Stepwise edits to an antibody Fv against an HNH endonuclease

A loop asparagine, hydrogen-bonded by the starting antibody's light chain, sits amid the site examined here on an HNH endonuclease from Clostridium estertheticum. Every structure and outcome below comes from prediction, and none from a binding measurement.

Target sequence: MLYTCTICNGKVQYGTLCACEVERDNKRNKEYKAKRNEDKELKKRQVFYSKDVWLRCRNKIRRKFNNLCIMCLIEDDVVIPSDYVHHIHTTEDYWSMRLCDDNLVTLCATHHACVHRDMNVSKKEEQKIINILEDMIEEYEENYI

Starting Fv: VH: EVQLQQSGPELVQPGASVKISCKTSGYTKNKPIMHWVKQSHGKSLEWIGGILPGFGITSYKQSFKDKATLTVDKSSSTAYMELNSLTSEDSAVYYCATQPYQYWGQGTLVTVSA VL: DILLTQSPAILSVSPGERVSFSCRASQSISDHLHWFQQRINGSPRLLIEYATQSLSGIPSRFSGSGSGTDFTLTINSVESEDIADYYCQQTASFPITFGSGTKLEIK

In silico complex, binder last:
């Protein structure tokens, strides 16, 4: 007795699975695992950003950069207050660097949005933005520190 | 331990200028932005402006843009604020502050007498 | 310019009482709100930075709370040395601005 696979329309022995059905089930299981891991990682980051250790580190970085947007300062010679402390290497990809002073910079809302947008374009563009931010911090440290 | 030492009190006539100094000691690594703050008798604190010594960049509150001039002498670790065209409304205690507001000078009293 | 409104202008309490100082911003400043103490003839002293973070050496009876537009400084058990004026300051936007202050008196 045969049945017709709804995926490939092939004839399949009754009581067995088509190779298409096996692959579909494996994809579904893989997708469920990936979503569960994504939710777990999101929760871990949310907990971190509420911890006193992060809040104190963030304030240390705000003091290091005089509460200024470093992009406005270096690119435009303009003094603009920062709105965010940005992780140069993201906590999603580089969890071990989440408290590293060299991985943190202060940006205004406008530059923070631009940096986030550009870093999400591709890994190549992300690396270009990382290099730009690191170069700007080095210039700041040479002229200010 | 960072310390900010300001110049002494000034008694001046209307129309004159005064230059207040703020000398920093105790820094080991950096020269943070120097802020200047006015406090008139019995009144709140009013931010005048700030100067970044490494960049020489200044930022002023608009009402002080033509009144105050901020400079820094890097070799002596001394910041300066010059107030011009003094009137009785300029009589106040003037503070310097840094890192960014953790360390304050002792204040400089400026009295403009008719 | 961001206006900081402090209330009340004067707080009069007995030693050991809990007291709260209010600061309201004319627009959202996130956590860019700082609290200062100024004793008579003294310079301002930074107590709390970024709404909630106490500086090293500040007595534990001082705490800060709030975000956005409404902020509170609290002294859990007032001591006689706490007689001073208290100011809030915002650093979210230039020009930097201060509140008008609240005077703390001890009965």
């Amino acid at each position: 007795m045969l049945y017709t696979c709804t995926i490939c329309n092939g004839k399949v022995q009754y009581g067995t699975l088509c190779a298409c059905e096996v692959e579909r089930d494996n994809k579904r299981n893989k997708e469920y695992k990936a979503k569960r891991n994504e939710d777990k990682e999101l929760k871990k980051r949310q907990v971190f950003y509420s911890k006193d250790v992060w809040l104190r580190c963030r304030n240390k970085i705000r003091r290091k950069f005089n509460n200024l947007c470093i992009m406005c300062l270096i690119e435009d010679d303009v003094v603009i207050p920062s709105d965010y402390v940005h992780h140069i290497h993201t906590t999603e990809d580089y969890w071990s660097m989440r408290l590293c002073d060299d991985n943190l910079v202060t940006l205004c809302a406008t530059h923070h949005a631009c940096v986030h947008r550009d870093m999400n374009v591709s890994k190549k563009e992300e690396q270009k933005i990382i290099n730009i931010l690191e170069d700007m911090i080095e210039e700041y440290e040479e002229n200010y520190i | 331990e960072v310390q900010l030492q300001q110049s002494g009190p000034e008694l001046v006539q209307p129309g004159a200028s005064v230059k207040i100094s703020c000398k920093t000691s105790g820094y080991t690594k950096n020269k943070p932005i120097m802020h200047w703050v006015k406090q008139s008798h019995g009144k709140s604190l009013e931010w005048i402006g700030g100067i970044l010594p490494g960049f020489g960049i200044t930022s002023y509150k608009q009402s002080f843009k033509d009144k105050a001039t901020l400079t820094v002498d890097k070799s002596s670790s001394t910041a300066y604020m010059e107030l011009n065209s003094l009137t009785s409304e300029d009589s106040a205690v003037y503070y310097c502050a840094t890192q960014p507001y953790q360390y304050w000078g002792q204040g400089t009293l400026v009295t403009v007498s008719a | 310019d961001i206006l900081l409104t402090q209330s009340p202008a004067i707080l009069s309490v007995s030693p050991g009482e809990r007291v709260s100082f209010s600061c309201r911003a004319s627009q959202s400043i996130s956590d860019h709100l700082h609290w200062f103490q100024q004793r008579i003839n003294g310079s301002p002293r930074l107590l709390i930075e970024y709404a909630t973070q106490s500086l090293s050496g500040i007595p534990s009876r001082f705490s800060g709370s709030g975000s956005g537009t409404d902020f509170t400084l609290t002294i859990n058990s007032v001591e006689s040395e706490d007689i001073a004026d208290y100011y809030c300051q915002q650093t979210a936007s230039f020009p930097i601005t201060f509140g008008s202050g609240t005077k703390l008196e001890i009965k």

Antibody residues are marked HC (heavy chain) or LC (light chain) and numbered sequentially along each chain; unmarked residues belong to the target. Initially, the LC meets N67, the helical arginines R58, R62 and R63, and the V79–P81 loop. The HC meets N66, L73, D77 and the C-terminal residues N143–I145. Each step edits the best design so far, called the reference, and is compared with it.

Step 1 makes HC P32Y in CDR-H1 and HC P100V in CDR-H3, where the prolines only graze N66 and R63, respectively. Predicted affinity rises, and both edits enter the reference. HC V100 rests against R63 and N66, HC Y32 lies loosely nearby, and the HC K31 backbone gains a hydrogen bond to N66. Replacing rigid prolines may let these loops settle closer.

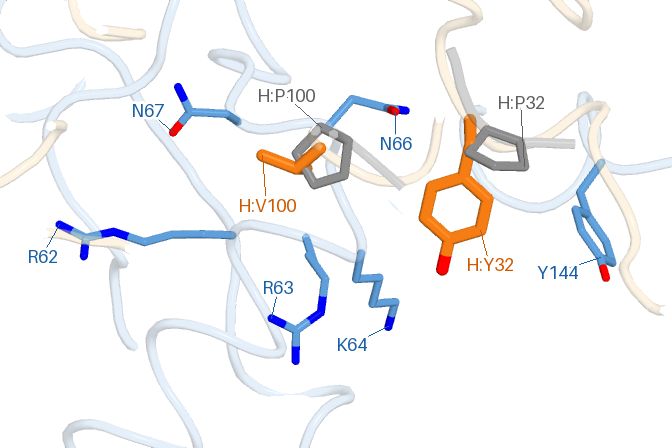
HC P32Y and HC P100V near R63, K64 and N66, with old side chains gray, new ones orange and target residues blue. Throughout, dashed lines are the polar contacts of just the one model drawn; the text goes by what most predictions agree on, which may be fewer bonds.

Step 2 combines HC Y32F, in light contact with R63, K64 and N66, with HC F55L in CDR-H2, where the ring touches L73, I74, Y140 and N143. The ranking holds level, and the reference stays. HC F32 leans on R63 and N66, suggesting that the hydroxyl is dispensable. HC L55 trades its old contacts for Y144 and a backbone hydrogen bond with N143.

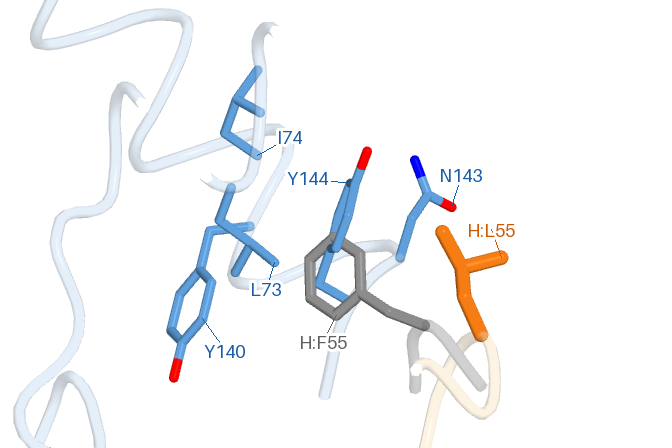
HC F55L beside L73, I74, N143 and Y144.

Step 3 pairs HC Y32R, at that same loose contact, with LC F94P in CDR-L3, whose ring covers L68, V79, I80 and P81. The pair ranks far worse and is discarded. LC P94 reaches only P81, while HC R32 just brushes N66. Uncovering the hydrophobic patch is a likely cost, as is a positive charge near R63 and K64.

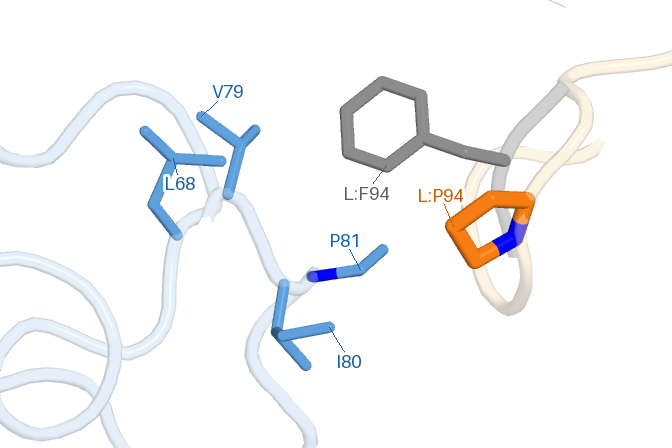
LC F94P against L68, V79, I80 and P81.

Step 4 makes HC K31Q, HC G54S and the framework edit LC E49V. The lysine contacts N66, Y140 and Y144, the CDR-H2 glycine grazes N143, and the glutamate forms a salt bridge with R63. Predicted affinity is essentially unchanged, so none is kept. The salt bridge goes, perhaps offset by hydrogen bonds from HC Q31 to the Y140 backbone and from HC S54 to the backbone of N143 and Y144.

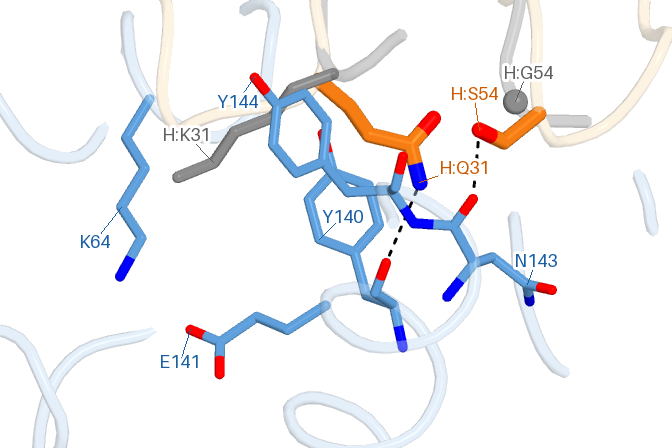
HC K31Q and HC G54S near Y140, N143 and Y144.

Step 5 introduces HC F55Y and HC I57K in CDR-H2, with LC I96Y in CDR-L3. HC F55 touches L73, I74, Y140 and N143, HC I57 touches D77 and V79, and LC I96 has no lasting contact. This design outperforms the reference in silico and replaces it. HC K57 keeps both neighbors and adds a salt bridge and a hydrogen bond to D77; lysine plausibly suits this spot by offering both a nonpolar stem and a charged tip. HC Y55 lies against N143 and Y144, backbone hydrogen bonds join HC Y55 to N143 and HC G54 to Y144, and LC Y96 hydrogen-bonds to N67.

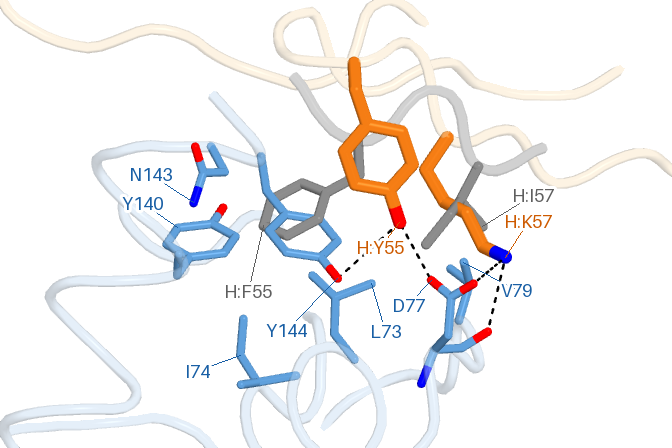
HC F55Y and HC I57K beside D77, V79, N143 and Y144.

Step 6 tests HC Y32D and HC G54P. In the reference, the tyrosine rests on R63 and the glycine shares a backbone hydrogen bond with Y144. The combination is expected to hurt and is dropped. HC D32 forms no salt bridge with R63, and HC P54 touches N143 and Y144 without bonding to them. Proline lacks an amide hydrogen and may also distort the turn.

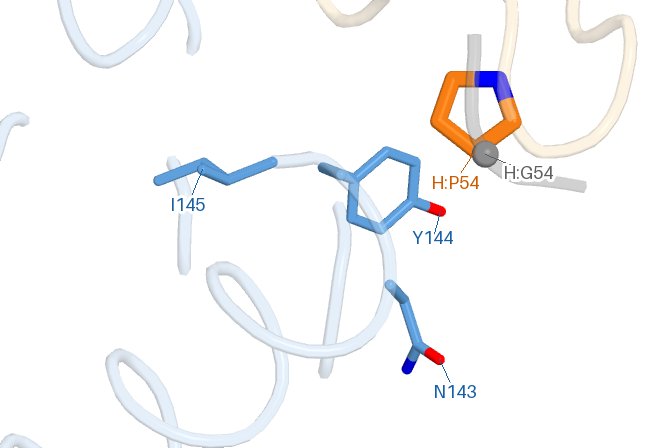
HC G54P next to N143, Y144 and I145.

Step 7 makes HC G54R at the Y144 backbone contact, plus LC T91I and LC S93N in CDR-L3. The threonine's backbone bonds to N67, and the serine skims P81. The design ranks about level and is not adopted. HC R54 preserves the Y144 bond and reaches the backbone of E142 and I145, though HC Y55 loses its bond to N143. Both LC positions keep their contacts.

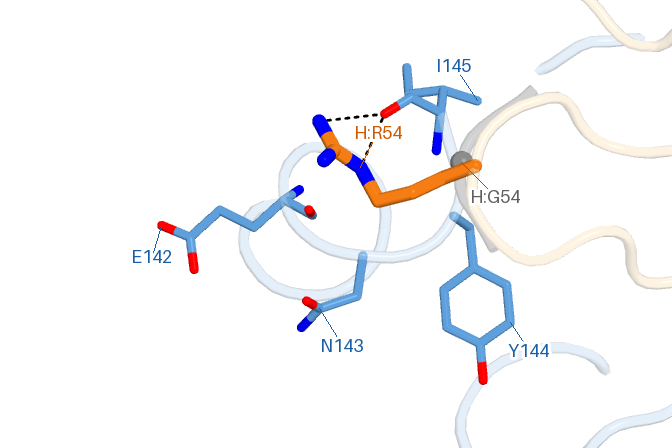
HC G54R among E142, N143, Y144 and I145.

Step 8 joins HC I33K in CDR-H1 to LC Y50F in CDR-L2. The isoleucine touches N66 and L68, with a backbone bond to N66; the tyrosine lies against N59 and R62 and hydrogen-bonds to N67. The edits are predicted to impair binding and are left behind. HC K33 holds N66 but loses L68, as does LC F94, and LC F50 cannot bond to N67. Poorer burial of L68 may contribute.

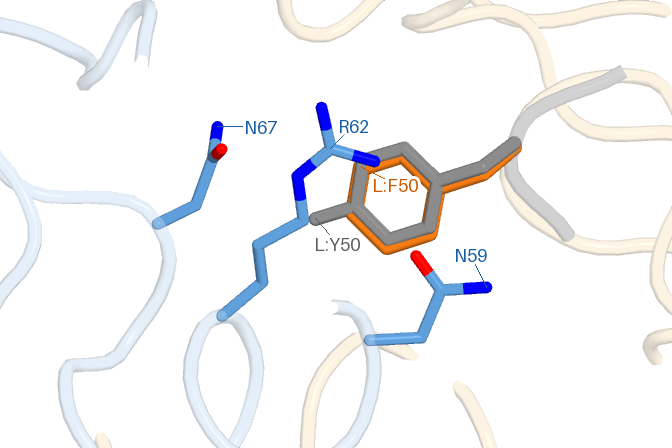
LC Y50F with N59, R62 and N67.

Step 9 applies HC G54D and LC Y50Q, replacing the glycine bonded to Y144 and the tyrosine spanning N59, R62 and N67. Predicted affinity falls, and the reference stands. LC Q50 bonds to R62 instead of N67. HC D54 bonds to the Y144 backbone, but neighboring HC contacts with N143 and I145 lapse. An acid may sit poorly so near the target's terminal carboxylate.

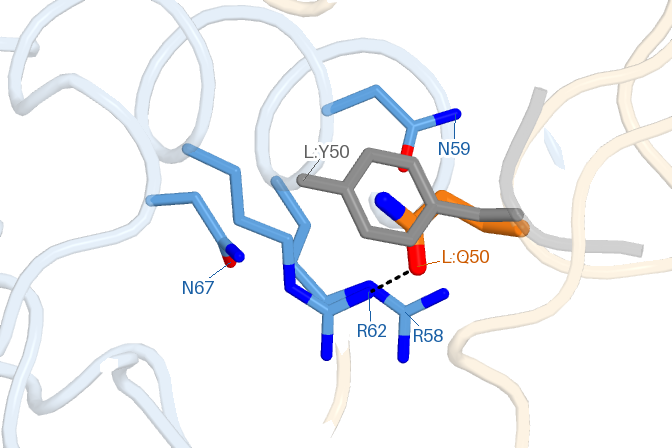
LC Y50Q near R58, N59, R62 and N67.

Step 10 reverts HC Y55, which contacts N143 and Y144, through HC Y55F, and repeats LC T91I at the N67 backbone contact. No clear change is predicted, so neither is retained. HC F55 keeps only Y144, while LC I91 keeps its bond and adds contact with N67. The tyrosine alone therefore seems unlikely to explain step 5.

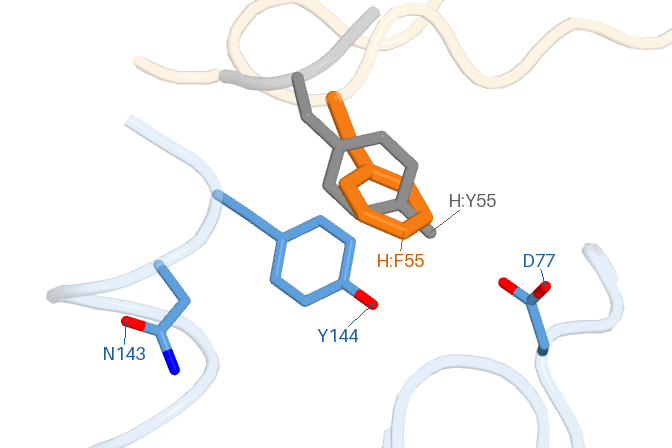
HC Y55F near D77, N143 and Y144.

Step 11 makes LC D31Y, LC Y50H and LC Y96D. The CDR-L1 aspartate forms salt bridges with R58 and R62, and both tyrosines bond to N67. The result ties with the reference in silico and is set aside. Those interactions vanish, and LC D96 makes no stable contact. However, LC Y31 and LC H50 both lie against R62 and hydrogen-bond to it, which may compensate.

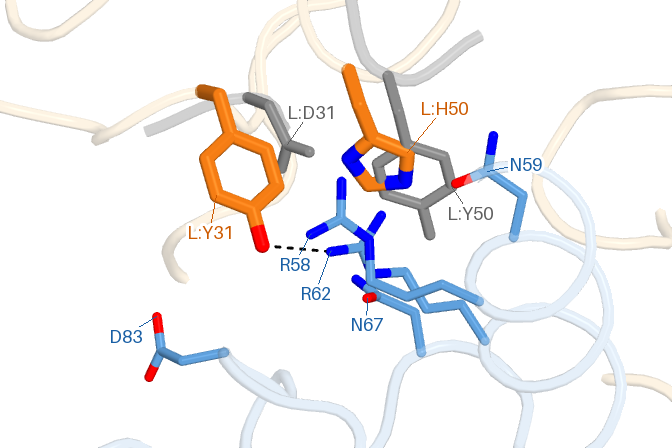
LC D31Y and LC Y50H around R58, R62 and N67.

Step 12 brings together HC L52F in CDR-H2, HC G54V and LC D31F, whose original residues contact L73, Y144 and the R58–R62 pair, respectively. Predicted affinity falls sharply, and all are rejected. HC F52 reaches L68, L73 and Y144, but the backbone bonds to N143 and Y144 disappear, along with the HC K57 bond to the D77 backbone. Added bulk may displace CDR-H2. LC F31, unlike tyrosine there, finds no partner.

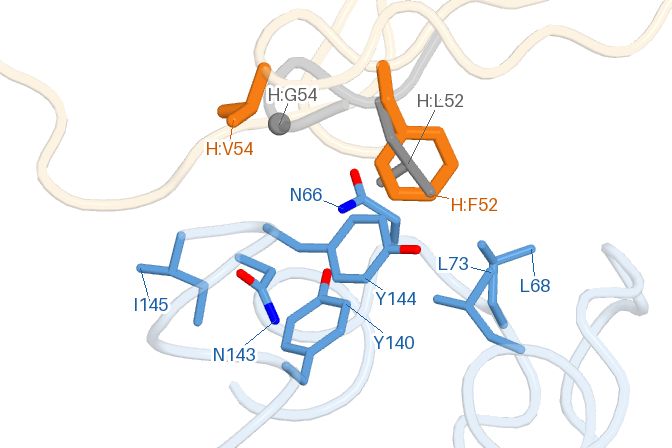
HC L52F and HC G54V near L68, L73, N143 and Y144.

Step 13 comprises HC I33V, HC G54D and LC E49F, at positions holding N66 and L68, Y144, and R63, respectively. The design underperforms badly in silico and goes no further. The Fv shifts its pose, and none of the new residues keeps a stable contact. Disturbing separate anchors together may be responsible, but no single edit can be blamed.

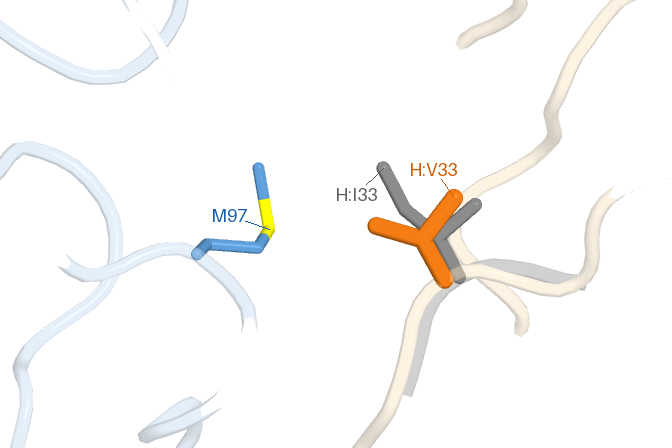
HC I33V near M97, with the old binder laid onto the new pose.

Step 14 makes HC Y32A, HC L52I and HC G54D, changing residues that meet R63, L73 and Y144, respectively. It ranks worse, leaving the reference in place. HC I52 keeps L73 and adds Y144, but HC A32 loses R63 and HC D54 only skirts N143 and Y144. The missing ring and the looser hold on the C-terminus are both plausible causes.

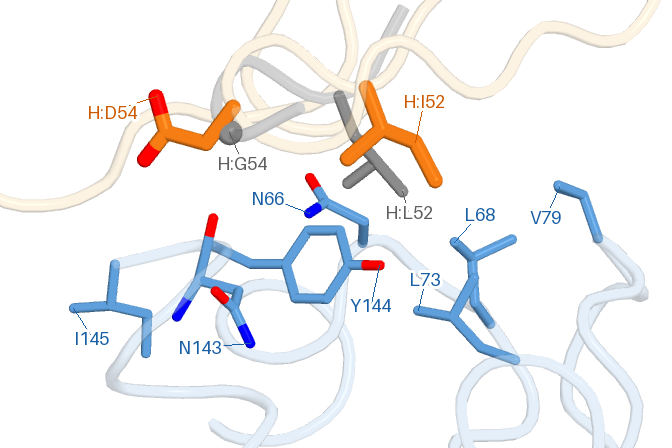
HC L52I and HC G54D near L73, N143 and Y144.

Step 15 makes LC H32F in CDR-L1, LC Q53T in CDR-L2 and LC T91I. The histidine bonds to the S82 backbone, the glutamine skims the D52–N59 helix, and the threonine's backbone bonds to N67. The predicted effect is neutral, and nothing is carried forward. LC F32 exchanges its bond for contact with R62 and D83, LC T53 bonds to N59, and LC I91 still holds N67, apparently an even trade.

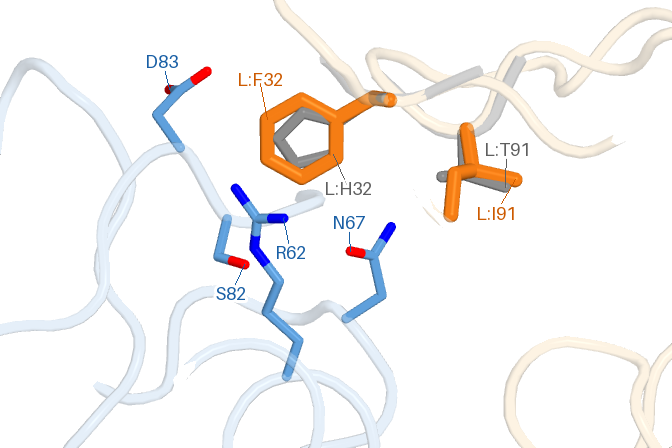
LC H32F and LC T91I near R62, N67, S82 and D83.

Step 16 combines HC G54L, at the Y144 backbone bond, with LC Y50G, removing the ring that meets N59, R62 and N67. The ranking hardly moves, and the reference remains. HC L54 lies along N143–I145 without the bond, and LC H32 now engages R62 and D83, possibly covering for the ring. Neither lost hydrogen bond appears essential, which leaves steps 6, 8 and 9 only partly explained.

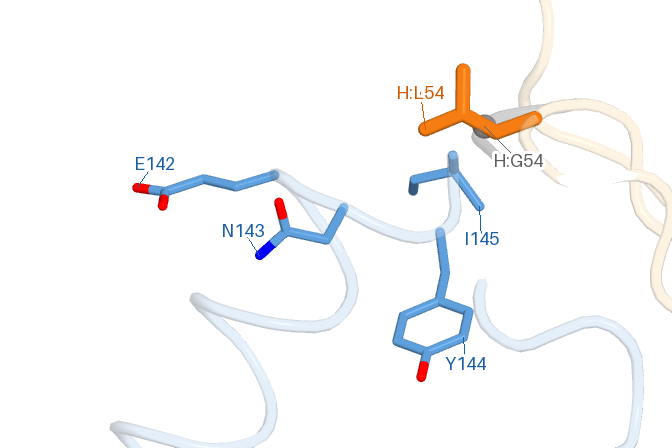
HC G54L along E142, N143, Y144 and I145.

The best design is that of step 5, carrying HC P32Y, HC F55Y, HC I57K, HC P100V and LC I96Y. It ranks far better than the start, and its interface is predicted with confidence.

Final Fv: VH: EVQLQQSGPELVQPGASVKISCKTSGYTKNKYIMHWVKQSHGKSLEWIGGILPGYGKTSYKQSFKDKATLTVDKSSSTAYMELNSLTSEDSAVYYCATQVYQYWGQGTLVTVSA VL: DILLTQSPAILSVSPGERVSFSCRASQSISDHLHWFQQRINGSPRLLIEYATQSLSGIPSRFSGSGSGTDFTLTINSVESEDIADYYCQQTASFPYTFGSGTKLEIK

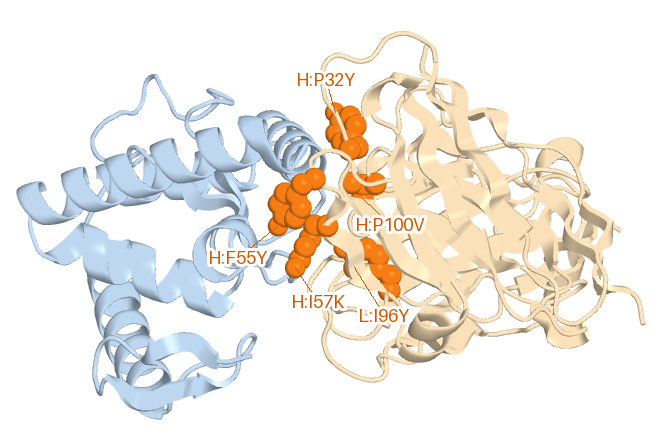
The whole final complex, with the target pale blue, the Fv pale orange and side chains that differ from the start as orange spheres.

Because edits always came in groups, individual preferences are inferences. The predictions favor an aromatic residue at HC 32 and valine at HC 100 against R63, isoleucine at HC 33 by N66 and L68, leucine at HC 52 against L73, and lysine at HC 57 facing D77. They also favor phenylalanine at LC 94 over the L68 and V79–P81 patch, and an acid or hydrogen-bonding ring at LC 31 facing R62. CDR-H2 is best kept close to N143–I145, with glycine at HC 54 and an aromatic at HC 55, although serine, arginine and leucine appear tolerated at HC 54. Tyrosines at LC 50 and LC 96 and glutamate at LC 49 supply polar contacts to N67 and R63 that seem replaceable when others compensate. The substitutions to avoid, seen only in poorer-ranking designs, include aspartate, proline or valine at HC 54, charged residues or alanine at HC 32, replacements at HC 33 or HC 52, proline at LC 94, and phenylalanine at LC 31 or LC 49.